The target is an SCP2 domain-containing protein from Candidatus Bathyarchaeota, and the sequence shown may be just one domain of it. Its binding site is a leucine-rich patch of helices, loops and a strand, edged by lysines. The binder is an antibody Fv. All structures and binding effects described here are computed, and none is measured.

Target sequence: MAFQERFESGVARFNKKVRESREILEVLEEYDGRSITLKVTDDTVYVFKIGREGLSLEVSPANPLEDMYLETSSQVLRRMLDEKKLNPTDLLLGKIKWRNISLKEVSIVKRLLEA

Starting Fv: VH: EVKLLESGGGLVQPGGSLKLSCAASGFTDSPSSLNWVRQAPGKGLEWIGEIFNVDGRKNYTPSLKDKFIISRDNAKNTLYLQMIKVRSEDTALYYCVRTDLKLSVMDSWGQGTLVTVSA VL: QAVVTQESALTTSPGETVTLTCRSSTGVGSDDNRVNWVQEKPDHLFTGLIGGNNNRVPGVPARFSGSLIGDKAALTITGAQTEDEAIYFCALITETERVFGGGTKLTVL

This is the structural model for those sequences.
């Protein structure tokens, strides 16, 4: 689980900010009950569940939910996390694959990266 | 069904400027880029640049970077190409092209607008 | 910048299978690049056919397929039709580049 500690820390930081931002709270309310599945092809699967009070993380679930879905390598993921940016060229070259994600939801992912 | 319609082409003198428009309709709510591509008379296709709807990032062919400015008006669903200090070799049909990022396809092409640079 | 090379012209007949090729000075078929195929008909009518090496644009006839063969990208038309007479461009897409080949004029006699 190459990213577990990093994601746990990120979720904790994000959830602390929820109480401080009406904007974040409105997004969480809109997406309550949704999830983001992140498959890291050379590592494991991470599921971020969205609730009114924040995010929760499940690592290597036996039956991963497939709502919003992202798939990438650990190399691409590490670059994205280090730079805190989603590079749309990685989408174009198929280095990040996705399902059930609209343009609006891409902006949610970008906000999560910037936190 | 994405539809793209270019406009603003015409006759321009060398050293002049011109701003092209591309009216876009039928957009899906999906990650994409809008691109400018040109074809000079008797020549092949040349990619000029793009703007992504994900983050507004722009990329250009390096040799064209200082000659062209791509911008987008999201409220009007319109892509622009500002041409600066045009030269005779900029005479071409200018196309607006959509690339779908999921399939990595240039799936929609406009009919083009003609720019003629005449001394 | 990459140099993208295509056959200048090919001739085929209705019902035949024809393969157009596209090569790049920087290579094709790695994780760092993708190939598009575009059709030009008179009067400068451009239609996207294939992207991501082998993804057919919705509505494009199934006789068009994209593949990678050795060091080249290929567009194959299985059972060519007279309306397939056109110019076909490939485009190499990398992190920094979007480079078109010179186009292949396909004649269907």
């Amino acid at each position: 689980m190459a990213f577990q500690e990093r994601f746990e820390s990120g979720v904790a930081r994000f959830n602390k900010k929820v109480r401080e931002s009406r904007e974040i709270l409105e997004v969480l309310e809109e997406y309550d009950g949704r999830s983001i599945t992140l498959k890291v092809t050379d590592d494991t699967v991470y599921v971020f569940k969205i609730g009114r009070e924040g995010l929760s993380l499940e690592v290597s679930p036996a039956n991963p939910l497939e709502d919003m879905y992202l798939e990438t390598s650990s190399q691409v993921l590490r670059r994205m996390l280090d730079e805190k940016k989603l590079n749309p060229t990685d989408l174009l070259l198929g280095k990040i694959k996705w399902r059930n994600i609209s343009l609006k939801e891409v902006s949610i992912v970008k906000r999560l990266l910037e936190a | 069904e994405v539809k793209l319609l270019e406009s603003g082409g015409g006759l321009v003198q060398p050293g002049g400027s011109l701003k092209l428009s591309c009216a876009a309709s039928g957009f899906t709510d999906s990650p994409s880029s809008l691109n400018w591509v040109r074809q000079a008379p008797g020549k092949g296709l040349e990619w000029i640049g793009e703007i992504f709807n994900v983050d507004g990032r722009k990329n250009y062919t390096p040799s064209l970077k200082d000659k062209f400015i791509i911008s987008r008006d999201n409220a009007k669903n319109t892509l622009y190409l500002q041409m600066i200090k045009v030269r005779s070799e900029d005479t071409a049909l200018y196309y607006c092209v959509r690339t779908d990022l999921k399939l990595s396809v240039m799936d929609s092409w406009g009919q083009g607008t003609l720019v003629t640079v005449s001394a | 910048q990459a140099v993208v090379t295509q056959e200048s012209a090919l001739t085929t007949s209705p019902g035949e299978t024809v393969t157009l090729t596209c090569r790049s000075s920087t290579g094709v078929g790695s994780d760092d690049n993708r190939v598009n195929w575009v059709q030009e008909k008179p009067d400068h009518l451009f239609t996207g056919l294939i992207g991501g090496n082998n993804n057919r644009v919705p509505g494009v006839p199934a006789r068009f397929s994209g593949s990678l063969i050795g060091d080249k990208a290929a567009l194959t038309i299985t059972g060519a039709q007279t309306e397939d007479e056109a110019i076909y461009f490939c485009a190499l897409i990398t992190e920094t580049e979007r480079v078109f080949g010179g186009g292949t004029k396909l004649t269907v006699l």

Residues are numbered sequentially along each chain, not by an antibody scheme. Initially, the heavy chain's CDR-H1 meets target Trp98 and Leu103, CDR-H2 lies near Pro88, and CDR-H3 covers Leu91 and Leu92. The light chain reaches Thr89, Leu92, Leu93 and Lys95.

## Candidate 1

Heavy-chain p.Pro31Phe/p.Phe52Asn/p.Leu101Lys leaves the predicted hold on the target far looser than the starting design's. Originally, Pro31 rests on target Trp98, Phe52 on Pro88, and Leu101 on Leu91 and Leu92. The variant has no reliable pose, but putting polar and charged groups against this greasy surface plausibly costs packing.

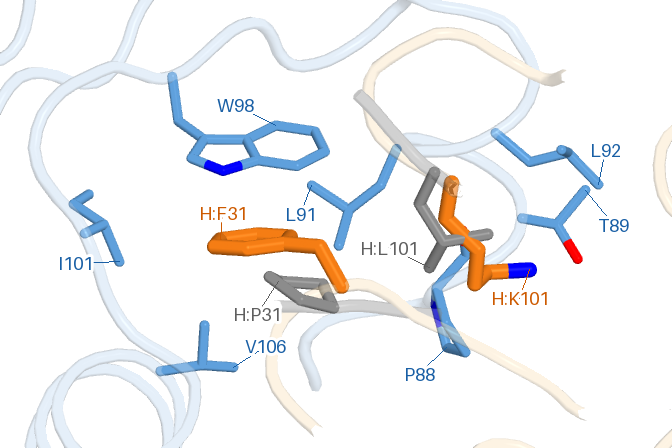
Heavy-chain p.Pro31Phe/p.Leu101Lys, overlaid on the earlier pose near target Leu91, Leu92 and Trp98, with old side chains gray, new ones orange and target residues blue. These views use one predicted model apiece and draw its polar contacts as dashes; the discussion ignores those that don't recur across predictions.

## Candidate 2

With heavy-chain p.Asp55Pro/p.Thr99Gln/p.Leu101Tyr, the binder may well bind much less avidly, by prediction. Before mutation, Asp55 lies against target Pro88 and Thr99 only grazes Leu92. No dependable pose emerges. Proline could distort CDR-H2, and tyrosine may be too bulky for Leu101's place.

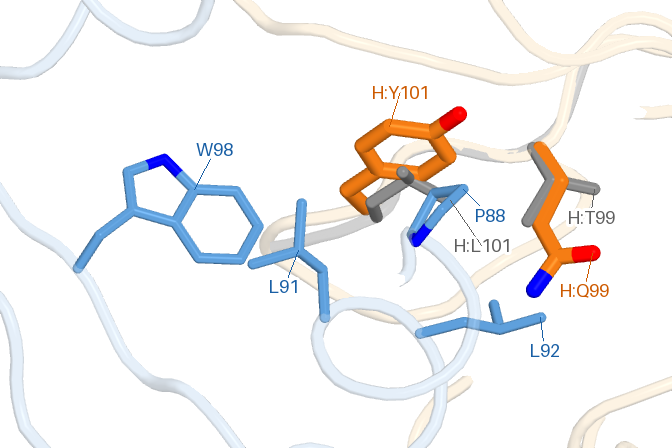
Heavy-chain p.Thr99Gln/p.Leu101Tyr, overlaid on the earlier pose near target Pro88, Leu91 and Leu92.

## Candidate 3

After heavy-chain p.Asn53Trp and light-chain p.Asp32Tyr/p.Arg34Lys, predicted affinity is far lower. Asn53 originally touches target Leu103, Asp32 forms a salt bridge with Lys95, and Arg34 lies on Leu93 and hydrogen-bonds to its backbone. The new pose is uncertain, but tyrosine cannot form that salt bridge, and lysine may not reproduce arginine's bond.

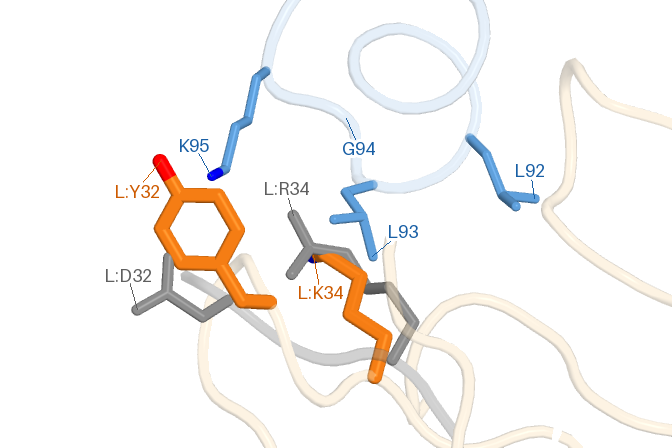
Light-chain p.Asp32Tyr/p.Arg34Lys, overlaid on the earlier pose near target Leu93 and Lys95.

## Candidate 4

Predicted binding after heavy-chain p.Asn53Asp/p.Val54Ile/p.Ser104Glu: reduced, tentatively. Asp53 only brushes target Leu103, while Ile54 keeps its backbone hydrogen bond to Lys110 and adds contact with Val106. Glu104 still touches Leu92 but loses serine's hydrogen bond to that residue's backbone. That loss, with a charge placed beside a leucine, may outweigh the extra packing.

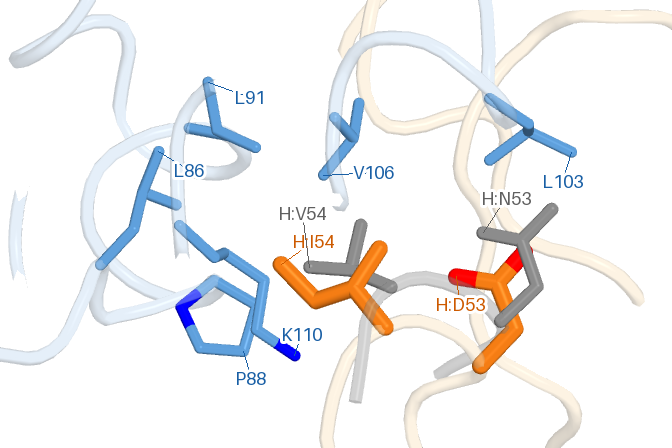
Heavy-chain p.Asn53Asp/p.Val54Ile near target Leu103, Val106 and Lys110.

## Candidate 5

Judged against the best design so far, still the starting one, the heavy-chain p.Asp29Tyr/p.Asn53Phe/p.Leu101Glu variant's modelled hold is much looser. Asp29 originally bonds to the backbone of target Leu103 through both backbone and side chain. No pose can be trusted, though aromatic rings at 29 and 53 might crowd Leu103, and Glu101 would face nonpolar leucines.

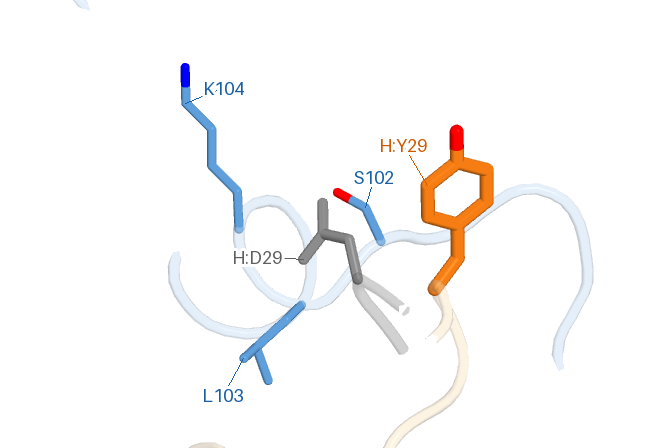
Heavy-chain p.Asp29Tyr, overlaid on the earlier pose near target Ser102, Leu103 and Lys104.

## Candidate 6

With light-chain p.Asp31Trp/p.Asp32Arg/p.Ile93Pro, predicted binding weakens sharply. Beforehand, Asp31 skims target Leu93 and Lys95, and CDR-L3's Ile93 rests on Leu92. The variant's placement is unresolved. Arg32 would probably repel Lys95, which aspartate attracts, and proline could disturb the contact with Leu92.

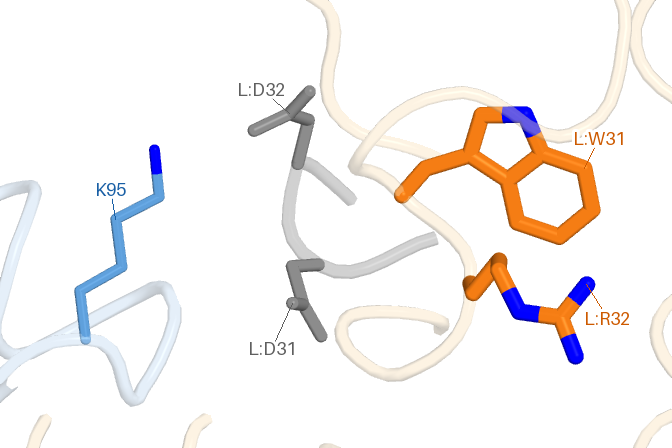
Light-chain p.Asp31Trp/p.Asp32Arg, overlaid on the earlier pose near target Lys95.

## Candidate 7

Heavy-chain p.Asp29Gly/p.Ser30Phe/p.Asp55Glu leaves the computed hold much looser. Glycine removes the side chain that bonds to target Leu103, phenylalanine adds bulk where Ser30 hardly reaches that leucine, and glutamate lengthens the acid beside Pro88. Without a credible pose, these effects cannot be separated.

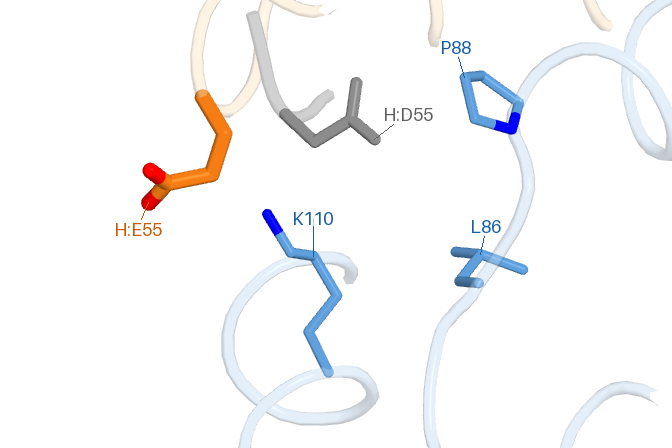
Heavy-chain p.Asp55Glu, overlaid on the earlier pose near target Leu86, Pro88 and Lys110.

## Candidate 8

With heavy-chain p.Val54Ile/p.Lys102Gln/p.Val105Ala, the binder is expected to bind more avidly. Ile54 retains the backbone bond to target Lys110, and its extra carbon accompanies new packing against Leu86, Pro88 and Val106. Gln102 lies on Trp98, as lysine does, and adds a hydrogen bond to its backbone. Position 105 has no stable target contact either way.

Better nonpolar filling and a well-placed amide may both help, though candidate 4 shows that Ile54 alone guarantees no gain. All three mutations carry forward in the best design so far.

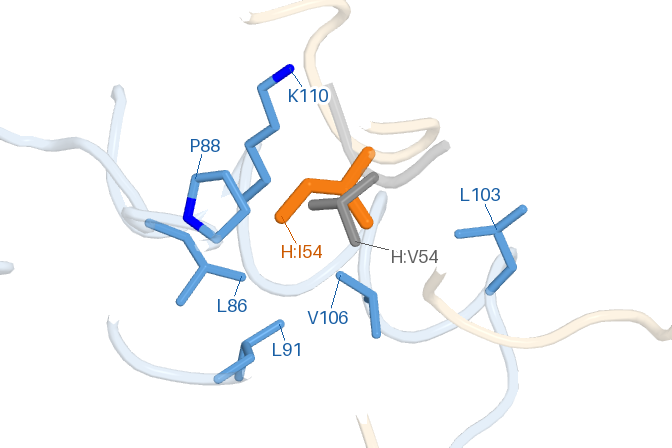
Heavy-chain p.Val54Ile near target Leu86, Pro88, Val106 and Lys110.

## Candidate 9

After heavy-chain p.Phe52Leu and light-chain p.Asp31Glu/p.Asp32Ala, modelled affinity is much lower than that of the best design so far. No convincing pose is found. Leucine lacks the flat ring that Phe52 lays on target Pro88, and Ala32 cannot pair with Lys95. Keeping an acid at light-chain 31 apparently does not compensate.

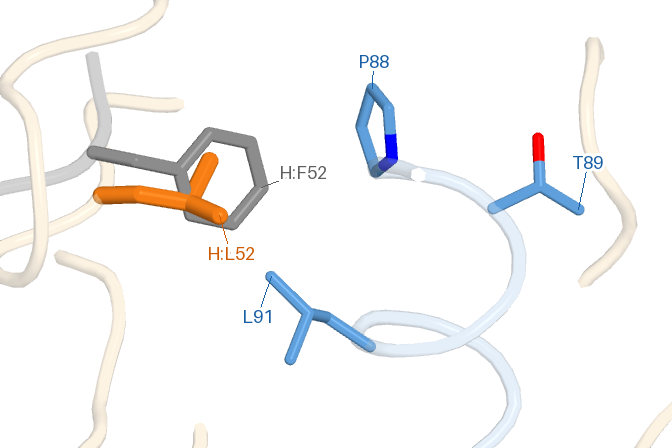
Heavy-chain p.Phe52Leu near target Pro88, Thr89 and Leu91.

## Candidate 10

Predicted binding after heavy-chain p.Phe52Trp/p.Ser104Asp and light-chain p.Arg34Met: greatly reduced, tentatively. The pose is again unclear. Tryptophan needs more room beside target Pro88, and neither the carboxylate nor methionine can readily donate the hydrogen bonds that Ser104 and Arg34 probably give to the backbone of Leu92 and Leu93.

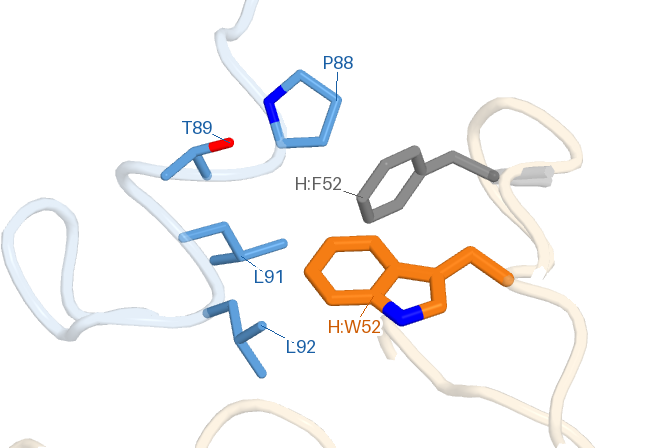
Heavy-chain p.Phe52Trp near target Pro88, Leu91 and Leu92.

## Candidate 11

Against the best design so far, the heavy-chain p.Asp29Trp/p.Ile54Lys/p.Gln102Leu variant's predicted hold is far looser. Its pose is unreliable. Tryptophan might disturb the backbone pairing with target Leu103, Lys54 brings positive charge to a nonpolar patch near Lys110, and leucine cannot make glutamine's hydrogen bond to Trp98.

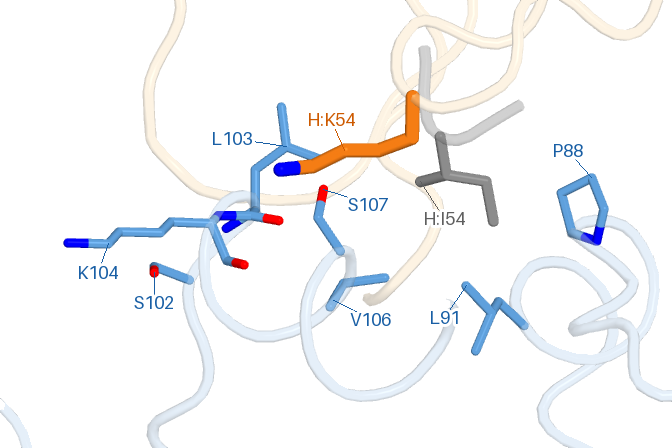
Heavy-chain p.Ile54Lys, overlaid on the earlier pose near target Pro88, Leu103 and Val106.

## Candidate 12

With heavy-chain p.Phe52Trp and light-chain p.Arg34His/p.Glu95Leu, computed binding weakens greatly. Trp52 extends beyond target Pro88 to Leu91 and Leu92. His34 touches Leu93 without arginine's hydrogen bond, and light-chain Leu95 meets Pro88 and Leu92 instead of Thr89.

The binder shifts, gaining hydrogen bonds from heavy-chain Ser104 to target Leu93 and Gly94, and from light-chain Asp31 to Lys95. However, heavy-chain Asp55 leaves Pro88, Arg57 loses its bond to Asn87, and Leu101 leaves Leu91. The new contacts seem not to repay the displaced ones.

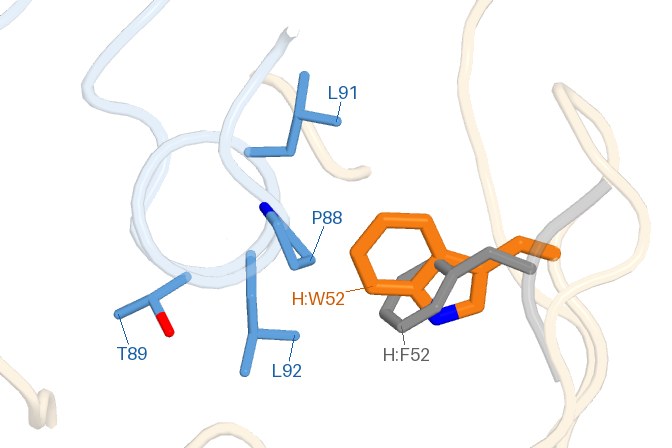
Heavy-chain p.Phe52Trp beside target Pro88, Thr89, Leu91 and Leu92.

## Candidate 13

Heavy-chain p.Pro31Ile/p.Asn53Asp/p.Lys58Ile leaves the predicted hold tighter than that of the best design so far. Ile31 keeps proline's contact with target Trp98 and also reaches Val106. Asp53 rests on Leu103 as asparagine does, and position 58 makes no lasting contact before or after. Heavy-chain Leu101 additionally meets Pro88.

Fuller nonpolar packing is a likely explanation, although no mutation is tested alone. All three carry forward.

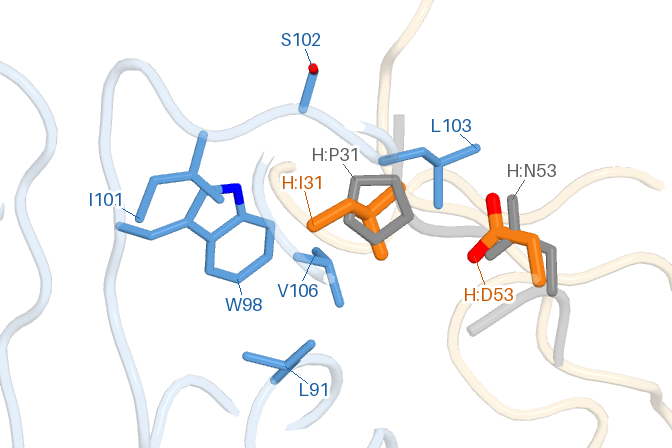
Heavy-chain p.Pro31Ile/p.Asn53Asp near target Trp98, Leu103 and Val106.

## Candidate 14

With heavy-chain p.Ile54Leu/p.Leu101Val/p.Ser104Met, the binder is predicted to bind far less avidly. Leu54 keeps isoleucine's packing partners but loses the backbone bond to target Lys110. The shorter Val101 retains Leu91 and Leu92 but misses Pro88 and Trp98. Met104 spreads over Leu92, Leu93 and Gly94 without serine's hydrogen bond. Heavy-chain Ile31 also loses Val106, and Arg57 loses Pro88. Nonpolar character alone seems insufficient without the matching shape and hydrogen bonds.

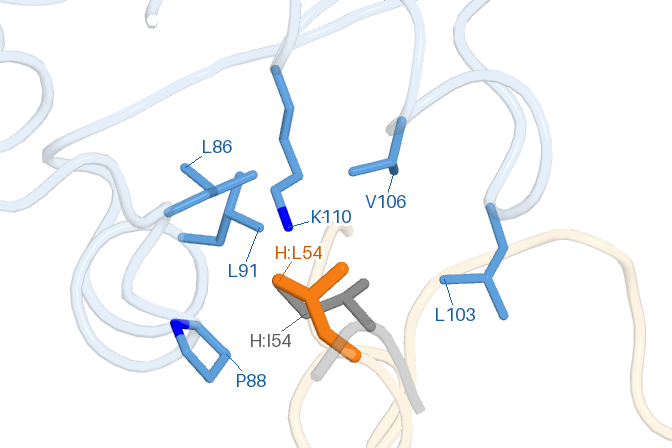
Heavy-chain p.Ile54Leu near target Leu86, Pro88, Val106 and Lys110.

## What the predictions favor

The best design overall is candidate 13, carrying heavy-chain p.Pro31Ile/p.Asn53Asp/p.Val54Ile/p.Lys58Ile/p.Lys102Gln/p.Val105Ala. It has a confidently modelled interface and is predicted to bind far better than the starting Fv.

Final Fv: VH: EVKLLESGGGLVQPGGSLKLSCAASGFTDSISSLNWVRQAPGKGLEWIGEIFDIDGRINYTPSLKDKFIISRDNAKNTLYLQMIKVRSEDTALYYCVRTDLQLSAMDSWGQGTLVTVSA VL: QAVVTQESALTTSPGETVTLTCRSSTGVGSDDNRVNWVQEKPDHLFTGLIGGNNNRVPGVPARFSGSLIGDKAALTITGAQTEDEAIYFCALITETERVFGGGTKLTVL

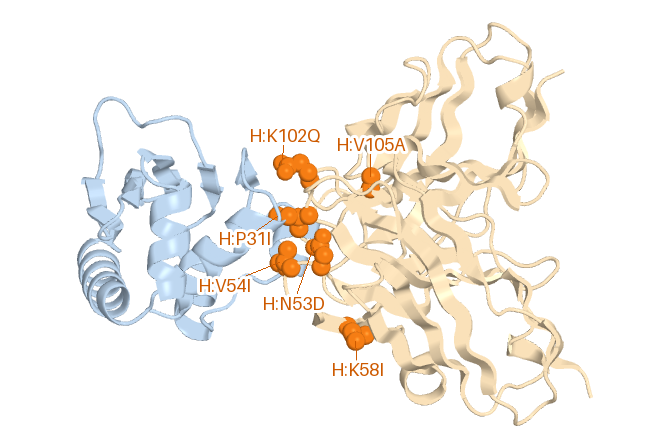
The whole final complex, with the target pale blue, the binder pale orange and side chains that differ from the start as orange spheres.

The predictions favor closely fitted nonpolar side chains over target Pro88, Leu91, Leu92, Trp98 and Val106: heavy-chain Ile31, Phe52, Ile54 and Leu101, with light-chain Ile93. Around these, they favor hydrogen-bond partners for the target's backbone: heavy-chain Asp29 at Leu103, Gln102 at Trp98 and Ser104 at Leu92, and light-chain Arg34 at Leu93. The best design also pairs light-chain Asp32 with target Lys95, heavy-chain Arg57 with Asn87, and the backbone of heavy-chain Ile54 with Lys110.

They disfavor charge at heavy-chain 54, 101 or 104, aromatic bulk at 29 or 53, and replacing heavy-chain Phe52, Leu101 or Ser104 or light-chain Asp32 or Arg34. Because the mutations always come in groups, each preference is an inference.